The starting design was a 63-residue minibinder, two helices and a tail, modelled against a ChrR-like cupin domain-containing protein from Sphingomonadaceae.

Target sequence: MKHKDIFARDIEWIAGDEGVRFAQFLLDPNDAEESPAVILAKFEPGEEIHPHTHACNYLEYIVQGSQKVGKINFEAGDVRWAAAGTGYGPIKIGLEGCTVLIVFETASKSAPILLGKARGLAAAAQ

Starting design: SRMFEIHLMASAALVEKAYLDRGKSPAEAKALAERYKRKTDDEERKILALYDSGELDTEEVEQ

Modelled complex:
């Protein structure tokens, strides 16, 4: 297959926990383990994303809306790059919500890894 | 609860479906998805060990 076109109306959104939807695109679908992954994520207004890290480098581009990380505000057009293992959060989603495009270096290292109190609560529940 | 589990979108189920869509047999797709899951779990374990030892930079985590 030489190419694949995915139109916005045809994106299969996966509903996550409260207030989030996402879609994933693998650059090399024949090697999901090592492929870079591109994520479109839509966050509802007022959501808070707990502190977390990722096991690979990634870049996050704000497509629409806004978010705040600590005292730093990010709006449409802004970019945030992070090295593997860098902790970020909490992230507060703006009043208009926030849509982000995230490029992860390696799909199998892209899952968020909870830090701080959220990690402790998740471990106790298992 | 503000646990952000939705970024687990690279779940074994999504990977299995991607391999099936690319023509892998059901058995092959399942095996590849299980390997993917094991790698994800292993990478999480490695990062948490570094975090717990103080070897990771946490200056950007706002408390």
């Amino acid at each position: 297959m030489k190419h694949k076109d995915i139109f916005a109306r045809d994106i299969e959104w996966i509903a996550g926990d409260e207030g989030v939807r996402f879609a994933q695109f693998l650059l090399d679908p024949n090697d999901a383990e090592e492929s870079p992954a591109v994520i479109l994520a839509k966050f509802e207004p007022g959501e808070e994303i707990h502190p977390h890290t990722h096991a690979c480098n990634y870049l996050e581009y704000i497509v629409q809306g806004s978010q705040k990380v600590g005292k730093i505000n990010f709006e449409a057009g802004d970019v945030r790059w992070a090295a593997a293992g860098t902790g970020y959060g909490p992230i507060k989603i703006g009043l208009e919500g926030c849509t982000v495009l995230i490029v992860f270096e390696t799909a199998s290292k892209s899952a968020p890894i909870l830090l701080g109190k959220a990690r402790g609560l998740a471990a106790a529940a298992q | 609860s503000r646990m952000f589990e939705i970024h687990l979108m690279a779940s074994a189920a999504l990977v299995e479906k991607a391999y099936l869509d690319r023509g892998k047999s059901p058995a092959e797709a399942k095996a590849l998805a299980e390997r993917y899951k094991r790698k994800t779990d292993d990478e999480e374990r490695k990062i948490l060990a570094l975090y717990d030892s103080g070897e990771l930079d946490t200056e950007e985590v706002e408390q």

The binder's first helix ran from target Leu114 and Pro112 past Ile14 toward Pro29 and Ala32. Its second helix formed salt bridges with target Glu33, Glu34 and Arg119 and lay along the target segment from Ala107 to Leu115. The tail followed the target loop from Gly85 to Gly89.

Every structure and effect described here was computed, not measured, with each outcome resting on how a prediction rated the interface. Each trial made one mutation in the incumbent, the best binder up to that point, and was judged against it. Only helpful mutations were carried forward.

## Trial 1: Tyr36 to Met

Changing Tyr36 to Met in the second helix was predicted to be harmless, and the starting design remained the incumbent. The tyrosine had touched target Ala32, Glu33, Ala107 and Ser108 and hydrogen bonded to the Ala107 backbone. The mutant could not be placed reliably on the target, so its contacts offered no explanation.

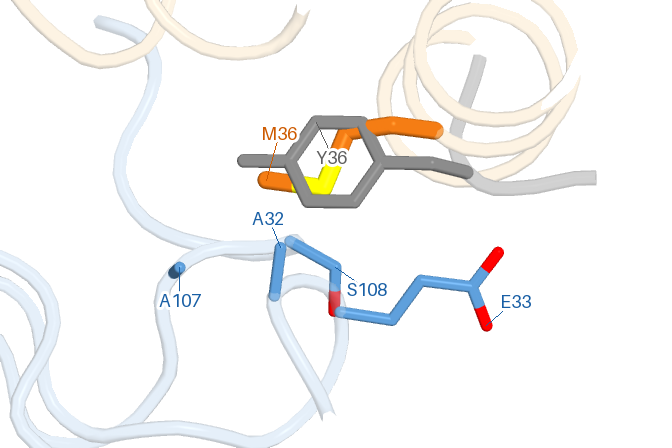
Tyr36 to Met, with the old side chain in gray, the new one in orange, and target Ala32, Glu33, Ala107 and Ser108 in blue. Each close-up shows one of several predicted models, with close polar atoms joined by dashes; the text goes by what most predictions agree on, which may be fewer bonds.

## Trial 2: Glu60 to Asn

In the tail, Glu60 to Asn was predicted to be helpful, and this variant became the incumbent. Both residues rested against target Tyr88, but asparagine added a backbone-to-backbone hydrogen bond with target Gly89. Binder Val61 and Glu62 also gained contacts with target Tyr88 and Pro90, respectively. The shorter, neutral side chain may have let the tail settle closer along this loop.

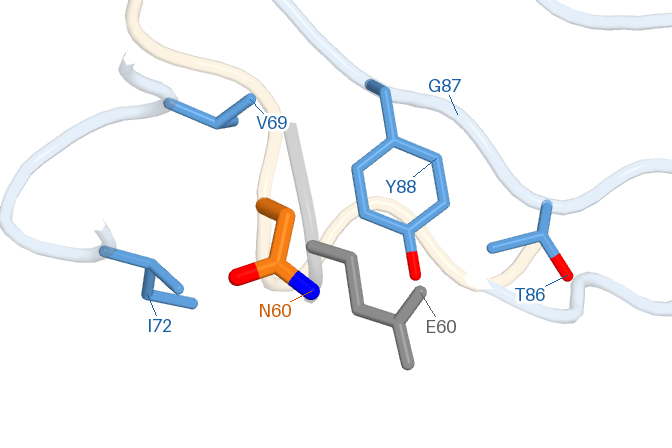
Glu60 to Asn beside target Thr86, Gly87 and Tyr88.

## Trial 3: Tyr36 to Met

Repeated with Asn60 in place, Tyr36 to Met was predicted to be harmful. Methionine still reached target Ala107 and Ser108, but lost the hydrogen bond and the contacts with target Ala32 and Glu33. A flexible chain perhaps covered this patch less well than a ring, though the first trial suggested that the cost depended on the rest of the binder.

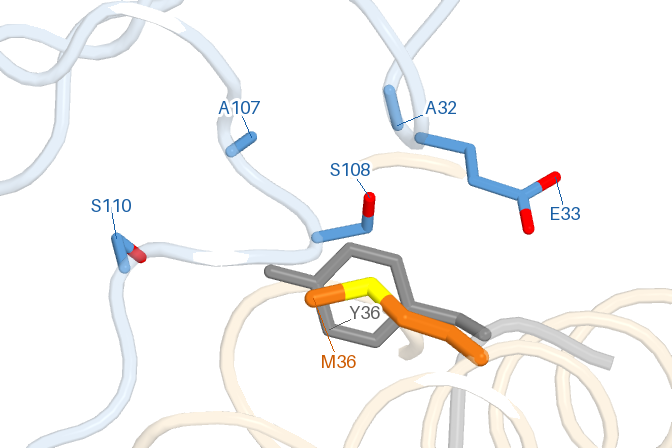
Tyr36 to Met among target Ala32, Glu33, Ala107, Ser108 and Ser110.

## Trial 4: Tyr19 to Met

The prediction for Tyr19 to Met, in the first helix, was a harmful effect. Tyrosine had lain against target Asn30 and Ala32, with a hydrogen bond to the Ala32 backbone. Methionine made no lasting contact and the binder shifted, suggesting that the tyrosine had helped position this helix.

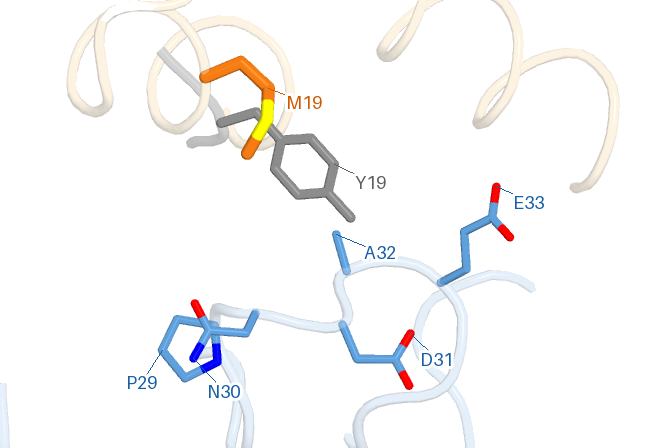
Tyr19 to Met by the target stretch from Pro29 to Glu33.

## Trial 5: Leu48 to Gln

Replacing Leu48 with Gln in the second helix was predicted to be very harmful. Leucine had sat against target Ile113 and Arg119, whereas the mutant gave no dependable placement. A polar amide is a poor partner for isoleucine, a plausible cause that the structure could not confirm.

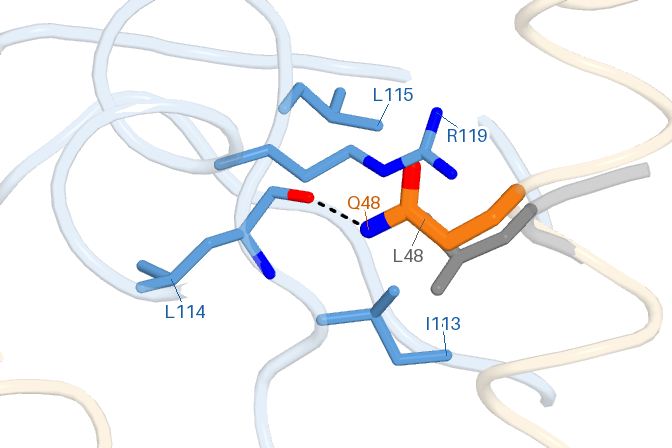
Leu48 to Gln near target Ile113, Leu114, Leu115 and Arg119.

## Trial 6: Leu48 to Phe

At the same position, Leu48 to Phe was predicted to be harmful. Phenylalanine kept both target partners, Ile113 and Arg119, so the contacts did not account for the decline. The rigid, bulkier ring may have fitted less comfortably, despite being hydrophobic.

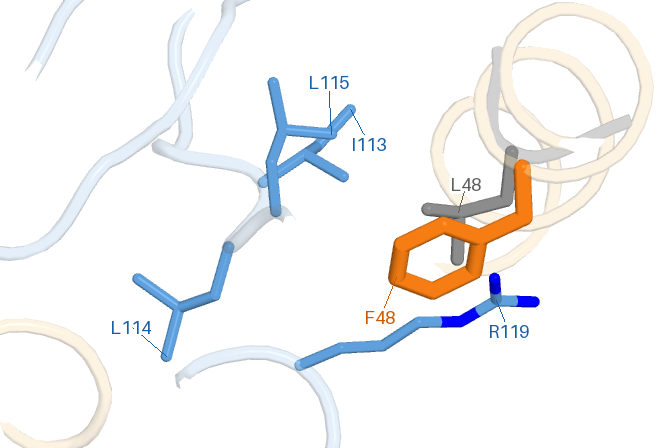
Leu48 to Phe with target Ile113 and Arg119.

## Trial 7: Leu32 to Ala

Shortening Leu32 to Ala in the second helix was predicted to be very helpful, and the mutation joined Asn60 in the incumbent. Leucine had made no consistent target contact, and alanine only grazed target Glu33.

The binder as a whole moved, however. Its Ser1 met target Leu114, its Arg2 formed a salt bridge with target Asp17, and its Met3 reached target Pro112. In exchange, binder Leu14 left target Ile14 and binder Tyr19 left target Ala32. Removing bulk probably let the helices reseat, so that a residue on the margin influenced contacts far away.

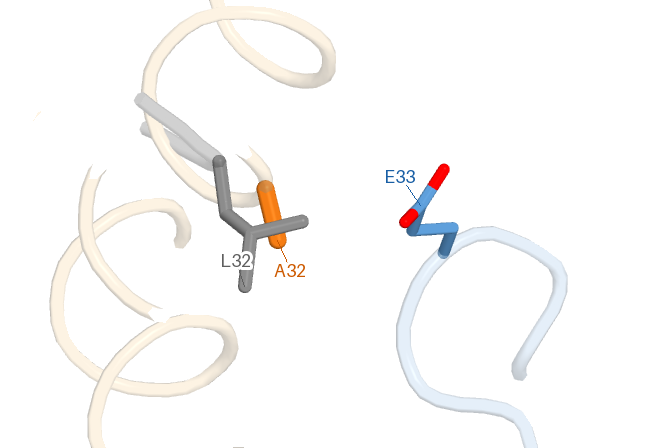
Leu32 to Ala next to target Glu33.

## Trial 8: Leu48 to Met

Leu48 to Met was predicted to be harmless, and with nothing gained the incumbent kept leucine. Methionine preserved the contacts with target Ile113 and Arg119. Taken with the glutamine and phenylalanine results on the previous incumbent, this suggested a site suited to a nonpolar side chain of moderate size.

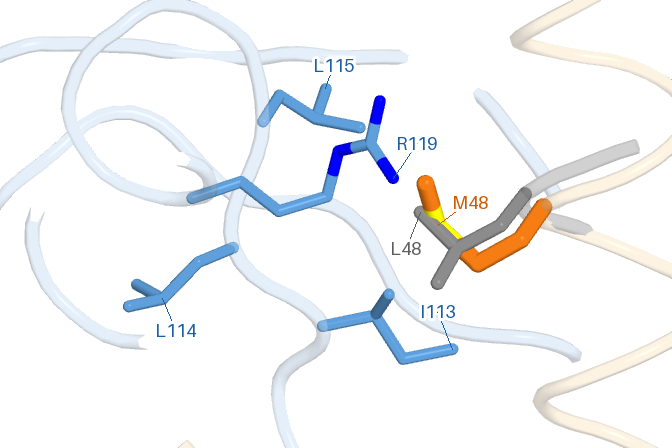
Leu48 to Met alongside target Ile113 and Arg119.

## Trial 9: Ile6 to Lys

Early in the first helix, Ile6 to Lys was predicted to be harmful. Isoleucine had touched target Gly16 and Phe22. Lysine kept Gly16 but traded Phe22 for target Asp17, gaining a backbone hydrogen bond there, while binder Arg2 lost its salt bridge to that aspartate. The new polar contact apparently did not repay the lost hydrophobic packing and charge pair.

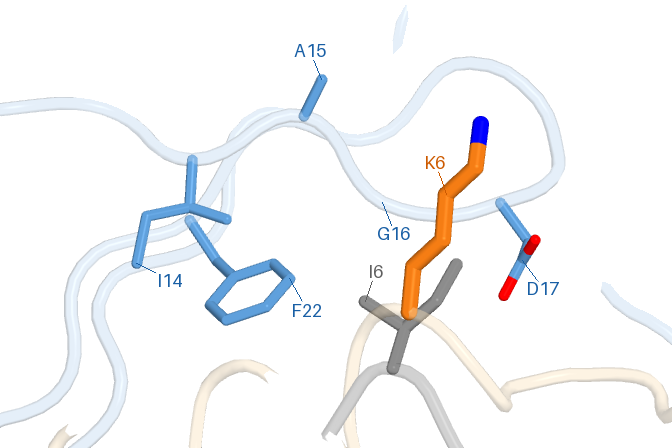
Ile6 to Lys near target Gly16, Asp17 and Phe22.

## Trial 10: Leu14 to Gln

Mutating Leu14 to Gln, midway along the first helix, was predicted to be strongly harmful. Leucine had rested on target Gln24 and Leu26. Glutamine hydrogen bonded to Gln24 and touched target Ile14, but gave up Leu26. An amide must shed water to enter an interface, and one hydrogen bond was probably too little compensation.

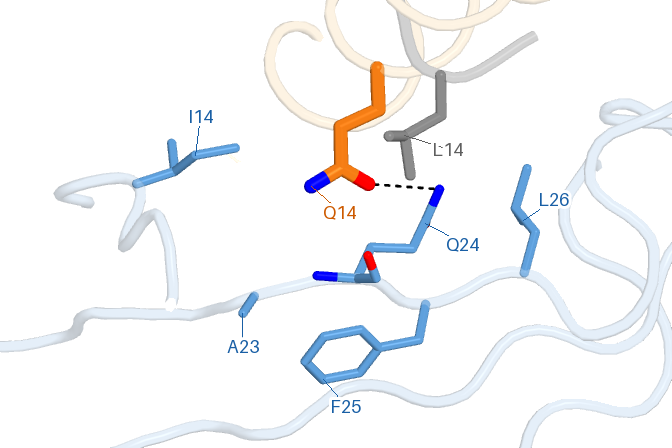
Leu14 to Gln with target Ile14, Gln24 and Leu26.

## Trial 11: Arg2 to Lys

The swap of Arg2 to Lys was predicted to be harmless, leaving the incumbent unchanged. Arginine's salt bridge with target Asp17 became a simple contact. A positive residue near the aspartate may have been sufficient, or this bridge may have contributed little.

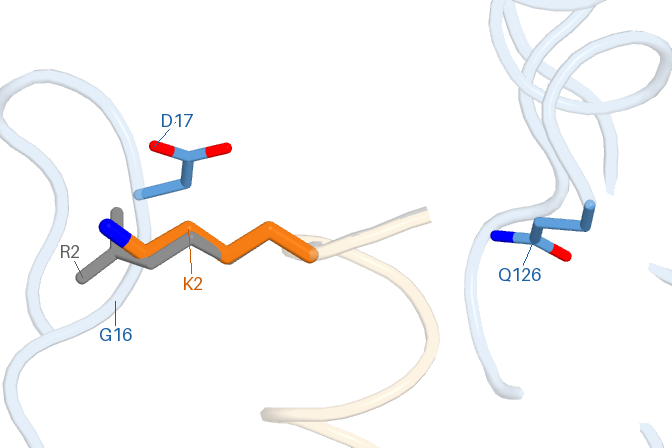
Arg2 to Lys beside target Gly16 and Asp17.

## Trial 12: Tyr36 to Ile

For Tyr36 to Ile, the predicted effect was very harmful. In this incumbent, tyrosine lay on target Ala107 and Ser108 and hydrogen bonded to their backbone. Isoleucine touched target Glu33 and Ser108 without those bonds, and the binder shifted, losing contacts made by its first three residues. A short, branched side chain seemed unable to stand in for the ring.

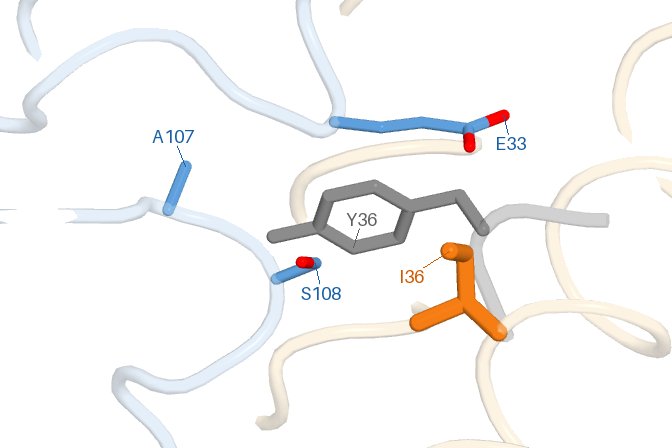
Tyr36 to Ile near target Glu33, Ala107 and Ser108.

## Trial 13: Tyr36 to Met

With Ala32 now present, Tyr36 to Met was predicted to be harmful. Methionine contacted target Glu33, Ala107 and Ser108 but made neither of tyrosine's hydrogen bonds. Its longer reach may explain why it cost less than isoleucine. Both mutations removed ring and hydroxyl together, so neither showed which mattered.

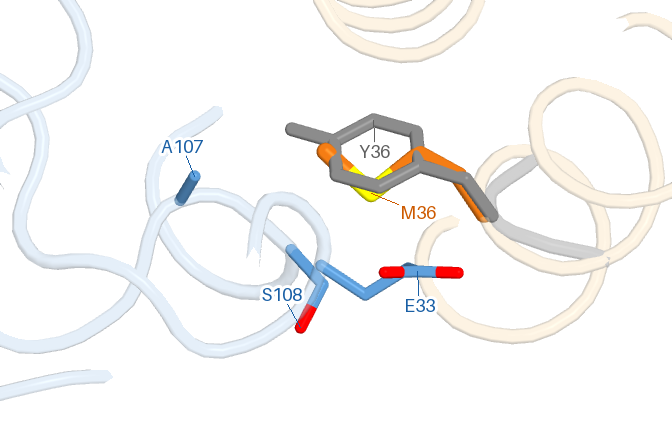
Tyr36 to Met with target Glu33, Ala107 and Ser108.

## Trial 14: Glu43 to Arg

A charge reversal in the second helix, Glu43 to Arg, was predicted to be highly harmful. Glutamate had lain against target Lys109. Arginine stayed there, adding a contact with target Ala55 and a hydrogen bond to the target Ser108 backbone. Placing a positive charge beside the lysine probably outweighed these additions.

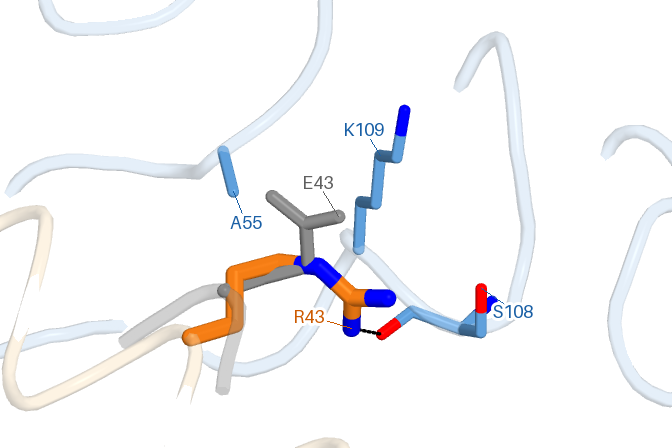
Glu43 to Arg among target Ala55, Ser108 and Lys109.

## Trial 15: Ile47 to Trp

Enlarging Ile47 to Trp, one helical turn further on, was predicted to be harmful. Tryptophan retained isoleucine's contacts with target Ala55 and Ile113 and extended to target Ala84 and Gly85. Binder His7 meanwhile left target Phe22 for other partners. The large ring may have disturbed how the helices sat, even as it touched more of the target.

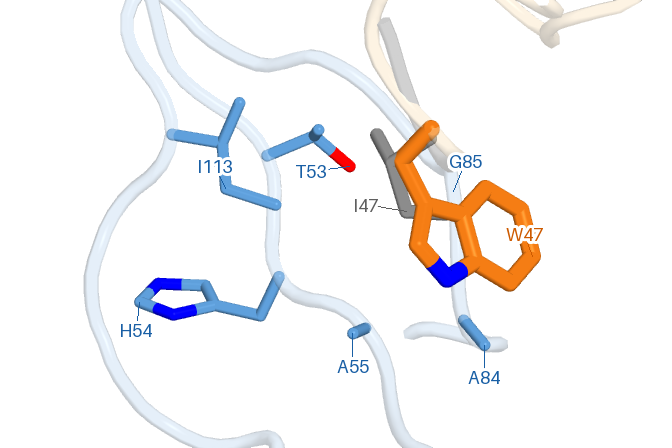
Ile47 to Trp near target Ala55, Ala84, Gly85 and Ile113.

## Trial 16: Leu56 to Ile

Leu56 to Ile, in the tail, was predicted to be very harmful. Both isomers touched target Gly85, so the local contact left the result unexplained. Contacts from the binder's first three residues were lost, hinting that branching closer to the backbone had consequences beyond the loop.

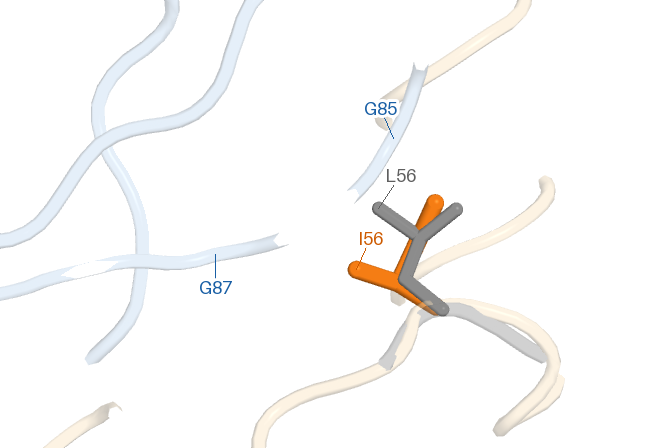
Leu56 to Ile by target Gly85 and Gly87.

## Trial 17: Asp57 to Ser

At the next position, Asp57 to Ser was predicted to be strongly harmful. Aspartate had contacted target Thr86, and its backbone had hydrogen bonded to that of target Gly87. Serine held neither interaction. The aspartate side chain may have supported a loop shape that presented the backbone for pairing.

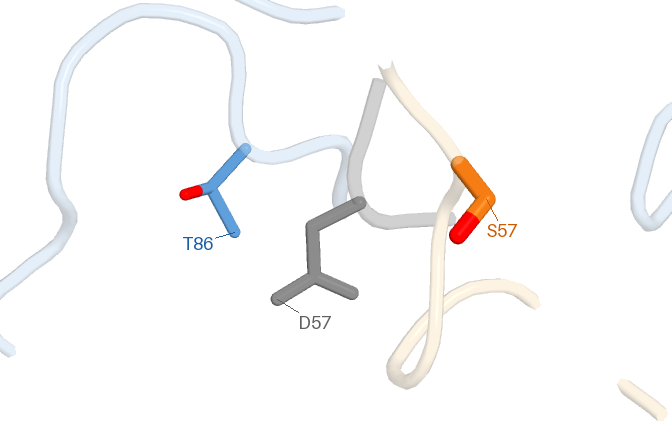
Asp57 to Ser next to target Thr86.

## Trial 18: Phe4 to Ile

Changing Phe4 to Ile in the first helix was predicted to be highly harmful. The ring had spanned target Ala111, Pro112 and Ile113, while isoleucine found no stable partner. The binder moved and lost contacts from its first three residues, which suggested that phenylalanine anchored this end through its reach and broad face.

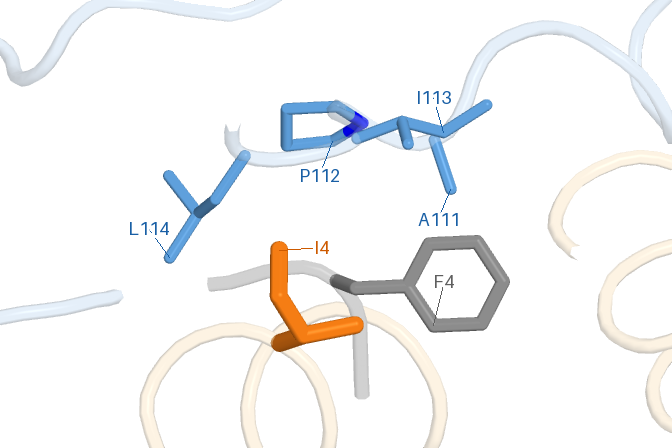
Phe4 to Ile along the target stretch from Ala111 to Leu114.

## Trial 19: Tyr36 to Phe

Tyr36 to Phe, which removed only the hydroxyl, was predicted to be helpful and was kept. Phenylalanine stayed on target Ala107 and Ser108 without hydrogen bonding to their backbone. Binder Leu14 gained target Phe25, and binder Tyr19 gained target Glu33. Set beside the methionine and isoleucine variants, this pointed to the ring as the useful part. The hydroxyl's bonds may not have repaid its removal from water.

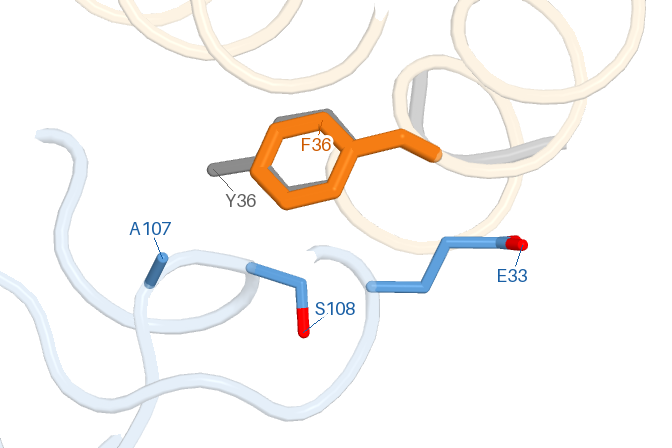
Tyr36 to Phe beside target Glu33, Ala107 and Ser108.

## The final design and the target's preferences

The best design combined Glu60 to Asn, Leu32 to Ala and Tyr36 to Phe. It was predicted to be far better than the start, and its interface was modelled with confidence.

Final design: SRMFEIHLMASAALVEKAYLDRGKSPAEAKAAAERFKRKTDDEERKILALYDSGELDTENVEQ

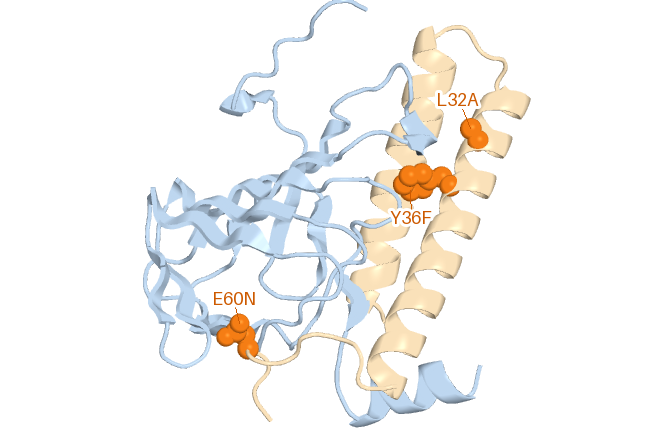
The final complex, with the target in pale blue, the binder in pale orange, and the changed side chains Ala32, Phe36 and Asn60 as orange spheres.

The predictions favored a binder that covered the target segment from Ala107 to Ile113 with nonpolar side chains of the appropriate shape. That meant phenylalanine at binder positions 4 and 36, isoleucine over tryptophan at 47, and leucine or methionine at 48. Binder Ile6 and Leu14 supplied further hydrophobic contact with target Phe22 and Leu26. A small residue was favored at position 32, and tyrosine was preferred to methionine at 19 when tested before that change.

Along the target loop from Gly85 to Gly89, the predictions favored backbone pairing from the binder's Asp57, Asn60 and Glu62, with leucine at 56. Glutamate was much preferred to arginine at binder position 43, facing target Lys109, while either arginine or lysine served at position 2, near target Asp17.

The changes to avoid, by these predictions, were polar residues at the hydrophobic sites, large rings at 47 and 48, positive charge at 43, and isoleucine at 4, 36 or 56. Extra contacts and hydrogen bonds did not by themselves make a better design, and the fit of each side chain's shape and charge appeared to matter more.